Interface edits in an antibody Fv against a DUF4404 family protein

A lone phenylalanine, set in a helix among aliphatic and acidic side chains, marks the binding site on the target, a DUF4404 family protein from Paracoccaceae. All structures and binding outcomes described here come from calculation, not experiment.

Target sequence: MPTQQLTSRMEHIRTRLAGPHNDIEGLHDAVQILIEDLKRHHDAVPTDLRMAVDELEAEILEAFHDNLPV

Starting Fv: VH: EVQLVQSGAEVKKPGASVKVSCKASGYTFTKYLMHWVRQAPGQGLEWIGGINPRRGRAKYRQKFQGRVTMTADTSTSTVYMELSSLRSEDTAVYYCARLLFSHRSLLNDTNSVVWGQGTLVTVSS VL: DVQVTQSPSSLSASVGDRVTITCRSSQSLLHSRGKNLLSWYLHKPGKAPQLLIYEASNRASGVPDRFSGSGSGTDFTLTISSLQPEDFATYYCMQDYTSLYTFGQGTKVEIK

Here is the predicted structure of the unmutated complex.
Amino acid sequence: MPTQQLTSRMEHIRTRLAGPHNDIEGLHDAVQILIEDLKRHHDAVPTDLRMAVDELEAEILEAFHDNLPV
Amino acid sequence: EVQLVQSGAEVKKPGASVKVSCKASGYTFTKYLMHWVRQAPGQGLEWIGGINPRRGRAKYRQKFQGRVTMTADTSTSTVYMELSSLRSEDTAVYYCARLLFSHRSLLNDTNSVVWGQGTLVTVSS
Amino acid sequence: DVQVTQSPSSLSASVGDRVTITCRSSQSLLHSRGKNLLSWYLHKPGKAPQLLIYEASNRASGVPDRFSGSGSGTDFTLTISSLQPEDFATYYCMQDYTSLYTFGQGTKVEIK
Repeated sequence: MPTQQLTSRMEHIRTRLAGPHNDIEGLHDAVQILIEDLKRHHDAVPTDLRMAVDELEAEILEAFHDNLPV
Repeated sequence: EVQLVQSGAEVKKPGASVKVSCKASGYTFTKYLMHWVRQAPGQGLEWIGGINPRRGRAKYRQKFQGRVTMTADTSTSTVYMELSSLRSEDTAVYYCARLLFSHRSLLNDTNSVVWGQGTLVTVSS
Repeated sequence: DVQVTQSPSSLSASVGDRVTITCRSSQSLLHSRGKNLLSWYLHKPGKAPQLLIYEASNRASGVPDRFSGSGSGTDFTLTISSLQPEDFATYYCMQDYTSLYTFGQGTKVEIK
């Protein structure tokens, strides 16, 4: 079972995922850090976080077709 | 071990088409772009295009637009490049490659770059 | 399209020489996050290209420390501090600042 601190961090990440993805790479990094912390504490990684990573990675790859300089 | 294994050499006549395959192994196929790069005899490396294998959506150098089609088959982890209306100047070694995507790369080191062994395509009368 | 142009097109050098190859871009390759989106490759006949340097100055894993990259914006340099017999090859810079990737025309390094 995750700690209360980890549970609170998961809820904050879920809120960010539900909002606009203004910094999609930053959001991806934050989710990955949380997943690594869950693994480090021997907690199960929730399915919605695994799916969120897949969705963010798909969004990141689609930037290839935008041809927009940063 | 990440590997890209390409189909064998092809000999074609002008006006024909060629389809080169590139089978990926050792990584999650849909998480990385796949690119095609060629080198004609005595010439430098020339980027042709790239494909997002999850979406099957490709982007091509203008020079090749209309003659090249890149596709991906996620069930076999294979990317294909088809080049039509072949000319003698299309004679080259064709490479598939997983290259850097530095704007959006999750990792930006040697683990992100892998090249296939190359496929010689010869176009002659 | 972003053009990257290498100089020189070819050179001859002796084992132990310091070799410098330049790459000039038609526009800045400096990303807003402070990284220069230029890489260097080594290519030998009959082999796949090999990444040497990424983000202008980072040596790829397994690449000897005699290879170094420098530069920012539009002007970039690959330096081989002491040329070895295995370093004869053609060297390419590449930009991925745009989604339409561009290689330089190449620099052939021949050992005397």

Numbering runs sequentially along each chain. Binder residues are labelled VH or VL, and unlabelled residues belong to the target. Initially, Phe64 is surrounded by VH Leu33, VH His35, VH Trp47, VH Lys59, VH Phe101, VL Ser99 and VL Tyr101, while basic binder side chains pair with Glu25, Glu57 and Glu62. Each mutant is compared with its parent, the best design so far.

1. Combining VH Leu33Asp, VH His35Ile, VH Arg104Tyr and VL Arg33Tyr gives a predicted loss. In the parent, the two CDR-H1 residues lie against Phe64, and both arginines form salt bridges with Glu25. The mutant cannot be placed reliably. A carboxylate beside the phenyl ring and the removal of positive charge are both plausible costs.

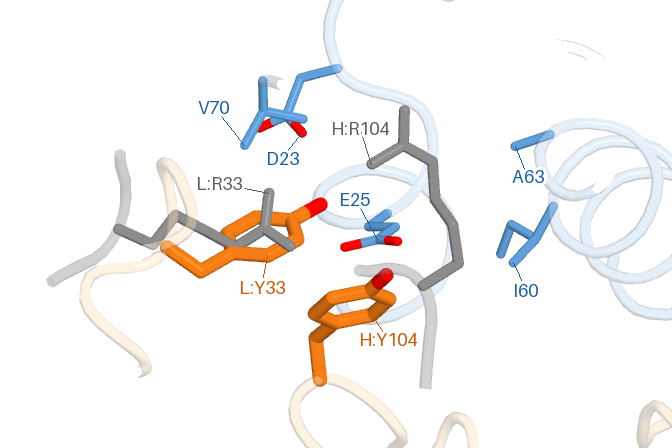
VH Arg104Tyr and VL Arg33Tyr are overlaid on the parent's pose near Glu25 and Ile60, with old side chains gray, new ones orange and target residues blue. These views use one predicted model apiece and draw its polar contacts as dashes; the description keeps to bonds found in a majority of the models.

2. VH Asn52Val, in CDR-H2, is predicted to be harmless, and the parent stands. The asparagine touches Leu61 and hydrogen-bonds to Glu62. Valine cannot make that bond, which suggests it is dispensable, although the mutant's pose is uncertain.

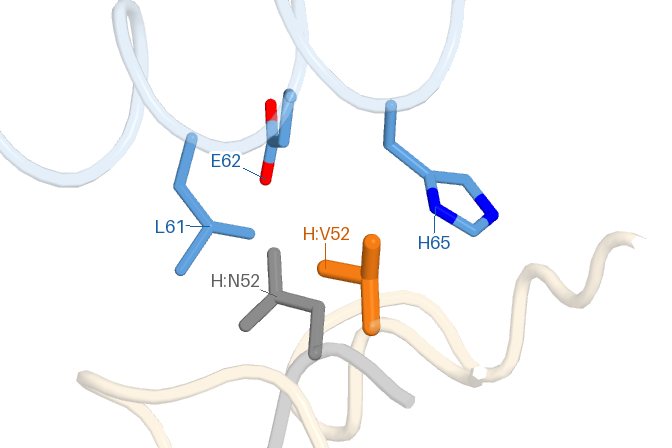
VH Asn52Val is shown with Leu61, Glu62 and His65.

3. VH Lys31Asn scores level with the parent and is not kept. This CDR-H1 lysine pairs with Glu57, whereas asparagine only grazes Leu61. The pose shifts, VH Asn52 switches its hydrogen bond from Glu62 to Asp66, and VH Leu33 reaches His65, perhaps offsetting the lost contacts.

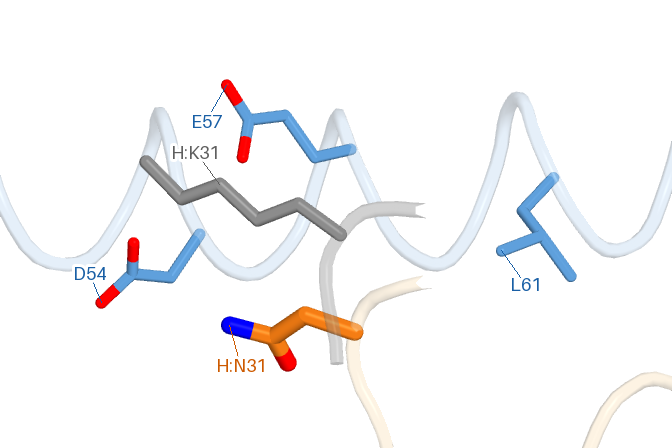
VH Lys31Asn appears beside Asp54, Glu57 and Leu61.

4. The CDR-H3 pair VH Ser102Arg and VH Leu106Ala is predicted to strengthen binding and is carried forward. Where serine has no steady partner, the longer arginine hydrogen-bonds to the Ala63 backbone. Alanine gives up leucine's contact with His28. Nearby, VH Phe101 moves from Ala63 to Ile60, and VH Arg104 loses its salt bridge with Glu25. The loop may sit better overall, but neither edit is tested alone.

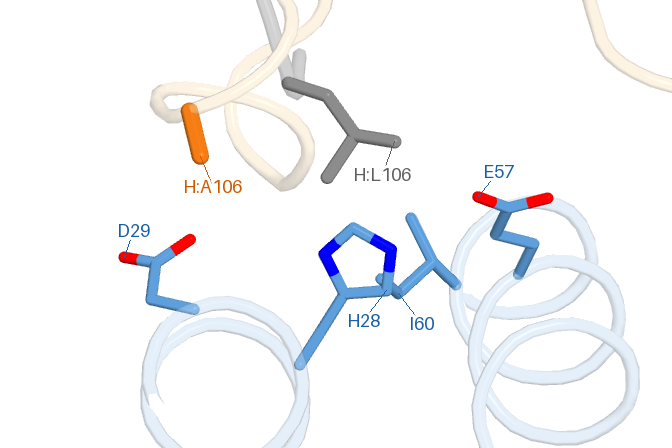
VH Leu106Ala is shown with His28, Asp29 and Ile60.

5. VH Lys31Trp produces a large predicted loss. The Glu57 salt bridge is removed, and no dependable pose emerges. Since asparagine is tolerated here in mutant 3, the bulky indole is a likelier cause than the missing charge.

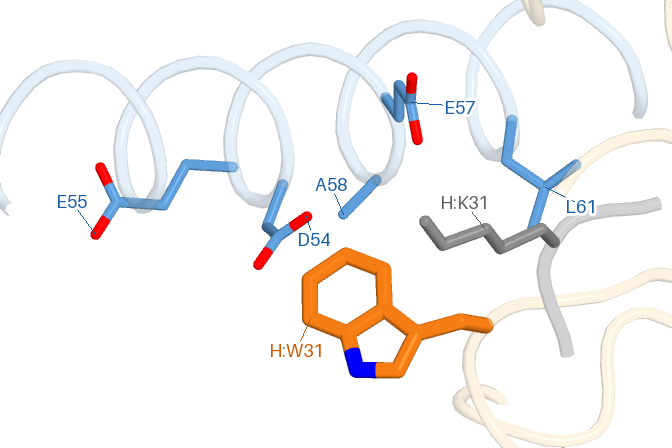
VH Lys31Trp appears near Asp54, Glu57 and Leu61.

6. The calculation disfavors the combination of VH Lys31His, VH Leu33Val, VH Gly50Ile and VL Arg33Lys. In the parent, VH Lys31 pairs with Glu57, VL Arg33 pairs with Asp23 and Glu25, VH Leu33 covers Leu61 and Phe64, and VH Gly50 skims Phe64. The new contacts are unresolved, but isoleucine could crowd the ring while the shorter valine covers it less well.

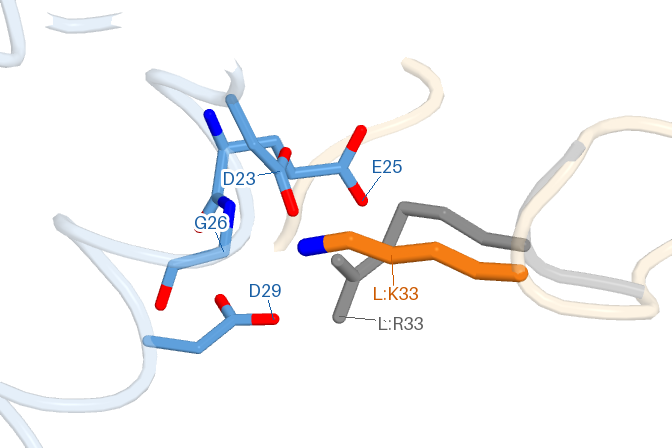
VL Arg33Lys is overlaid on the parent's pose beside Asp23, Glu25 and Asp29.

7. VH Asn52Leu leaves predicted binding about unchanged, so the parent remains. Leucine trades the Glu62 hydrogen bond for packing against Leu61, Glu62 and His65. In the shifted pose, VH Arg54 pairs with Glu62 and VH Arg57 with Asp66, while VH Lys31 leaves Glu57 and VH His35 leaves Phe64. These exchanges appear to cancel.

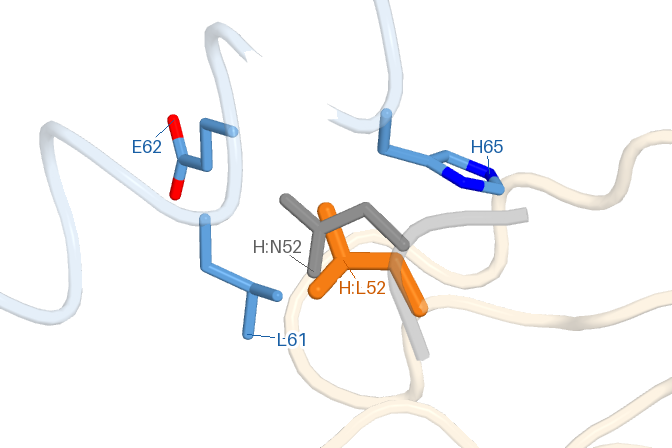
VH Asn52Leu is drawn with Leu61, Glu62 and His65.

8. VH Arg57Tyr is predicted to weaken binding. The CDR-H2 arginine forms a salt bridge with Glu62 and meets His65 through both packing and a backbone hydrogen bond. Tyrosine's placement is uncertain, but a neutral ring probably suits this acidic edge less well.

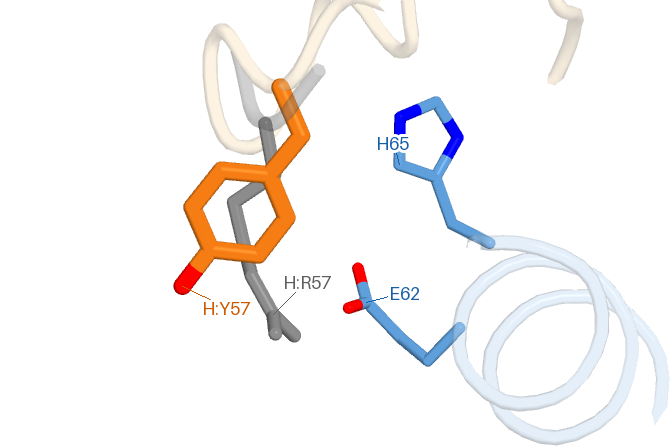
VH Arg57Tyr appears beside Glu62 and His65.

9. With VH His35Lys, VH Lys59Leu, VH Arg102Lys and VL Ser99Met, the mutant scores far below the parent. VH Arg102 originally bonds to the Ala63 backbone, and the other replaced residues touch Phe64, with VL Ser99 also bonding to its backbone. Without a trustworthy pose, burial of a charge near the ring and loss of the serine hydroxyl remain only possible explanations.

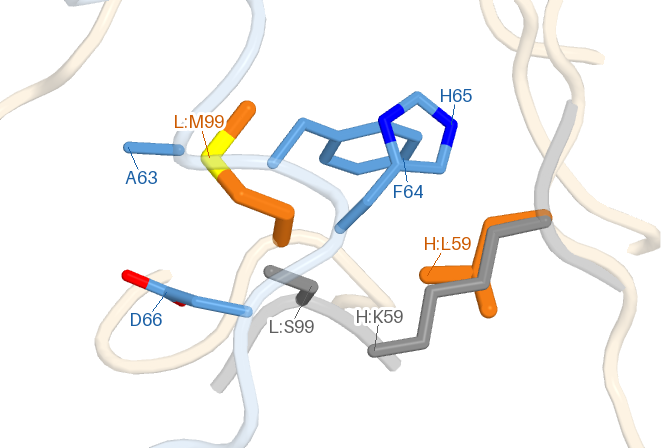
VL Ser99Met and VH Lys59Leu are overlaid on the parent's pose around Phe64 and His65.

10. Together, VH Leu33Phe, VH Asn52Tyr, VL Thr98Asn and VL Ser99His are predicted to be very harmful. VL Thr98 has no steady contact, but the others line the patch formed by Leu61 and Phe64. Larger rings may overfill this space, though the mutant yields no firm structure to confirm it.

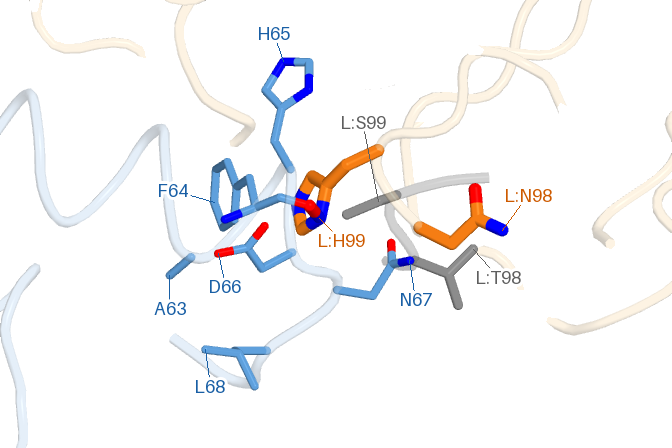
VL Ser99His and VL Thr98Asn are shown near Phe64, His65 and Asn67.

11. VH Gly50Glu is strongly disfavored by the calculation. This CDR-H2 glycine lies just within reach of Phe64. The mutant's pose is undetermined, but glutamate would plausibly force both bulk and a poorly solvated charge against the ring.

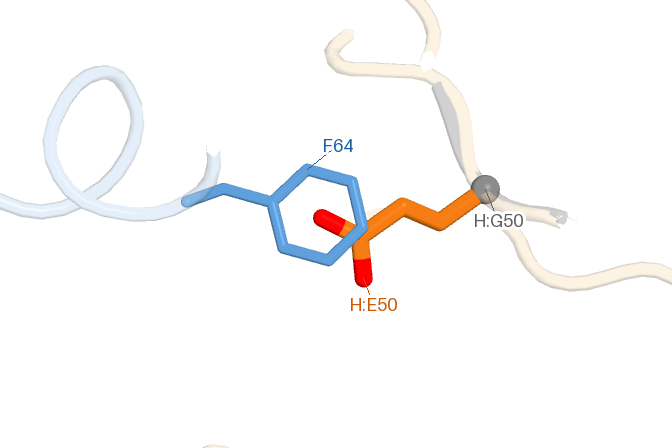
VH Gly50Glu is overlaid on the parent's pose next to Phe64.

12. VH Asn52Leu, VH His103Tyr, VH Arg104Pro and VH Asn108Ser bring a predicted gain and define the new parent. The pose shifts, with leucine again against Leu61, Glu62 and His65. In CDR-H3, tyrosine exchanges histidine's Ala63 contact for packing on Ile60 and Glu25 and a hydrogen bond to the latter. Proline replaces arginine's Ile60 contact with a backbone hydrogen bond to Gln32, and serine brushes Lys39. Because the leucine alone is neutral in mutant 7, the CDR-H3 edits probably contribute, although their shares cannot be separated.

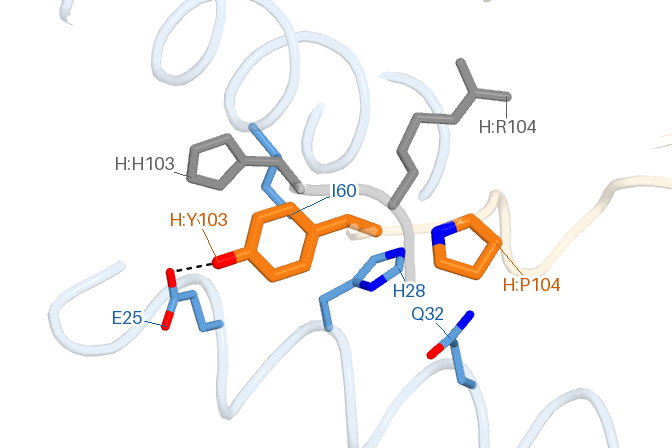
VH His103Tyr and VH Arg104Pro appear near Glu25, Gln32 and Ile60, with the earlier binder overlaid on the mutant's pose.

13. The set VH Leu52Tyr, VH Lys59Tyr, VH Arg102Glu and VL Thr98Ser is predicted to weaken binding greatly. In the parent, the leucine and lysine both touch His65, the arginine rests on Phe64, and the threonine scarcely reaches that ring. No reliable pose results. Crowding by the tyrosines or charge reversal against an acidic target could be responsible.

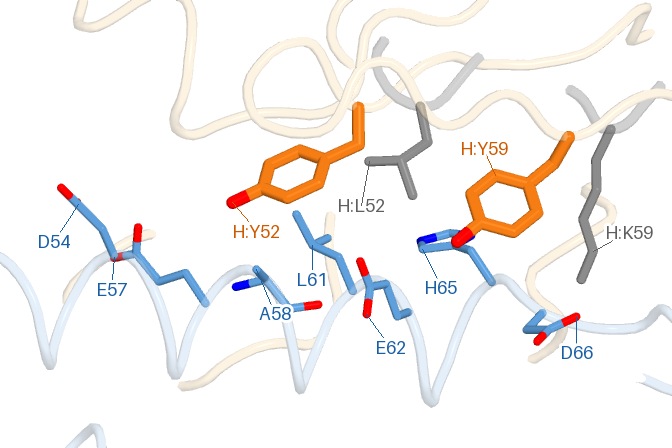
VH Leu52Tyr and VH Lys59Tyr are drawn with Leu61, Glu62, His65 and Asp66.

14. VH Met34Ile is neutral in the calculation and is not retained. Neither side chain makes steady target contact from this CDR-H1 position, consistent with a conservative hydrophobic exchange outside the interface.

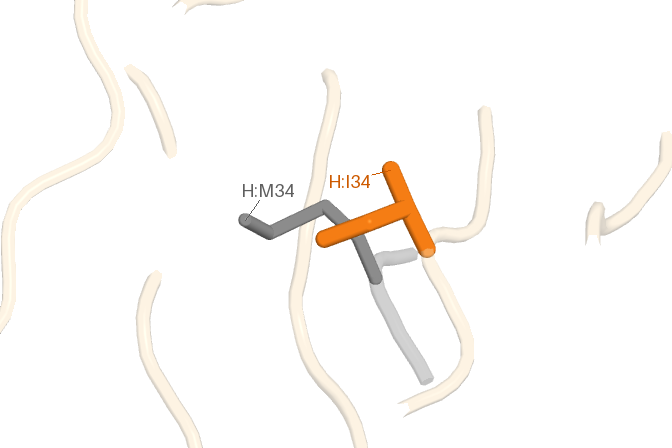
VH Met34Ile is shown with no target residue close enough to draw.

15. VH Tyr103Met with VL Leu100Gly scores about the same as the parent, which stays. Methionine loses tyrosine's hydrogen bond but still touches Glu25 and Ile60 and adds His28, suggesting that packing matters more here than the hydroxyl. Glu25 changes its salt-bridge partner from VL Arg33 to VH Arg102. The edited CDR-L3 position has no steady contact in either form.

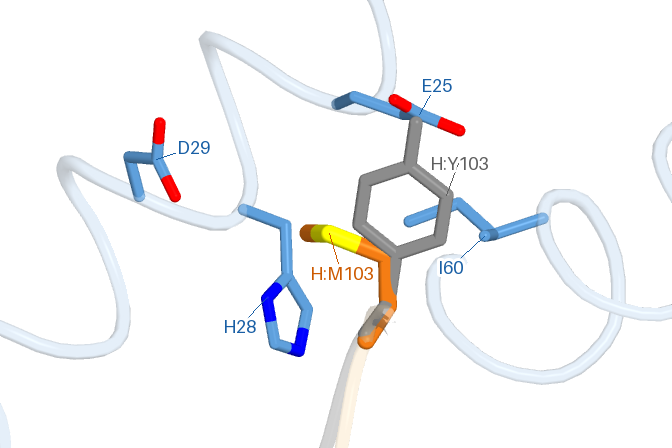
VH Tyr103Met appears among Glu25, His28 and Ile60.

16. VL His31Tyr, in CDR-L1, is predicted to be helpful and is adopted. Both rings only graze Glu25. Elsewhere, VH Lys59 gains a hydrogen bond to Asn67, and VH Tyr103 reaches His28 while losing its bond to Glu25, so the benefit may be indirect.

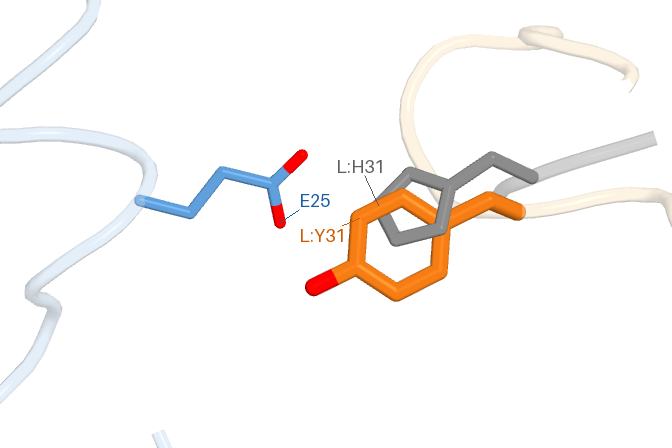
VL His31Tyr is shown beside Glu25.

17. VH Thr110Asp scores above the parent and is kept. This CDR-H3 position has no steady target partner before or after the edit, so the contacts do not explain the gain.

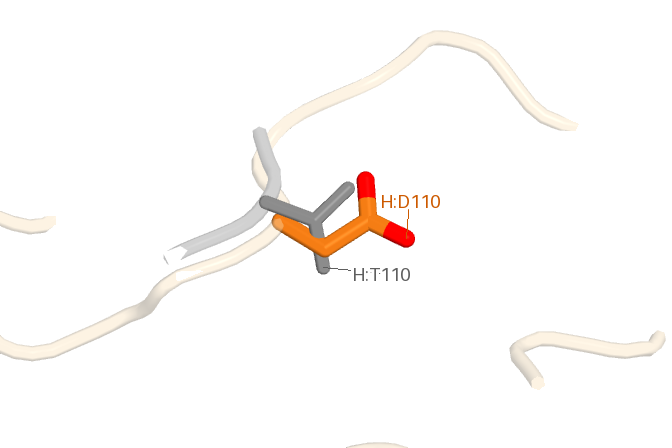
VH Thr110Asp is shown without any target residue in drawing range.

Mutant 17 is the best design overall and is predicted to bind far better than the starting Fv. It carries VH Asn52Leu, VH Ser102Arg, VH His103Tyr, VH Arg104Pro, VH Leu106Ala, VH Asn108Ser, VH Thr110Asp and VL His31Tyr, and its interface is modelled with confidence.

Final Fv: VH: EVQLVQSGAEVKKPGASVKVSCKASGYTFTKYLMHWVRQAPGQGLEWIGGILPRRGRAKYRQKFQGRVTMTADTSTSTVYMELSSLRSEDTAVYYCARLLFRYPSALSDDNSVVWGQGTLVTVSS VL: DVQVTQSPSSLSASVGDRVTITCRSSQSLLYSRGKNLLSWYLHKPGKAPQLLIYEASNRASGVPDRFSGSGSGTDFTLTISSLQPEDFATYYCMQDYTSLYTFGQGTKVEIK

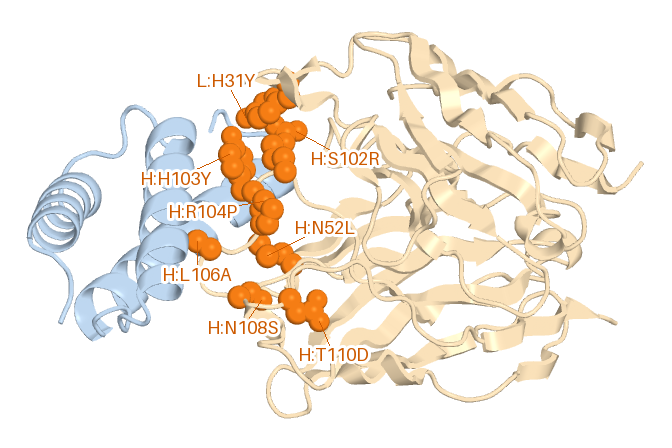
The final complex shows the target in pale blue, the binder in pale orange and side chains that differ from the start as orange spheres.

The predictions favor a hydrophobic core over Leu61 and Phe64, supplied by VH Leu33 and VH Phe101, with VH Arg102, VL Tyr101 and the small VL Ser99 completing the enclosure of the ring. Around it they favor basic side chains: VH Arg54 and VH Arg55 at Glu62, VH Arg57 at Asp66, VH Lys59 at His65 and Asn67, and VL Arg33 at Glu25 and Asp29. The preferred CDR-H3 places tyrosine or methionine at VH 103 against Ile60. It also extends the interface through VH Pro104 at Gln32, VH Leu107 at Ile35 and Val53, and VH Asp109 at Lys39.

VH 52 accepts asparagine, valine or leucine, whereas tyrosine there appears only in strongly disfavored combinations. The clearest edits to avoid, each tested alone, are tryptophan at VH 31, glutamate at VH 50 and tyrosine in place of VH Arg57. More tentatively, the combined edits argue against adding bulk or buried charge around Phe64.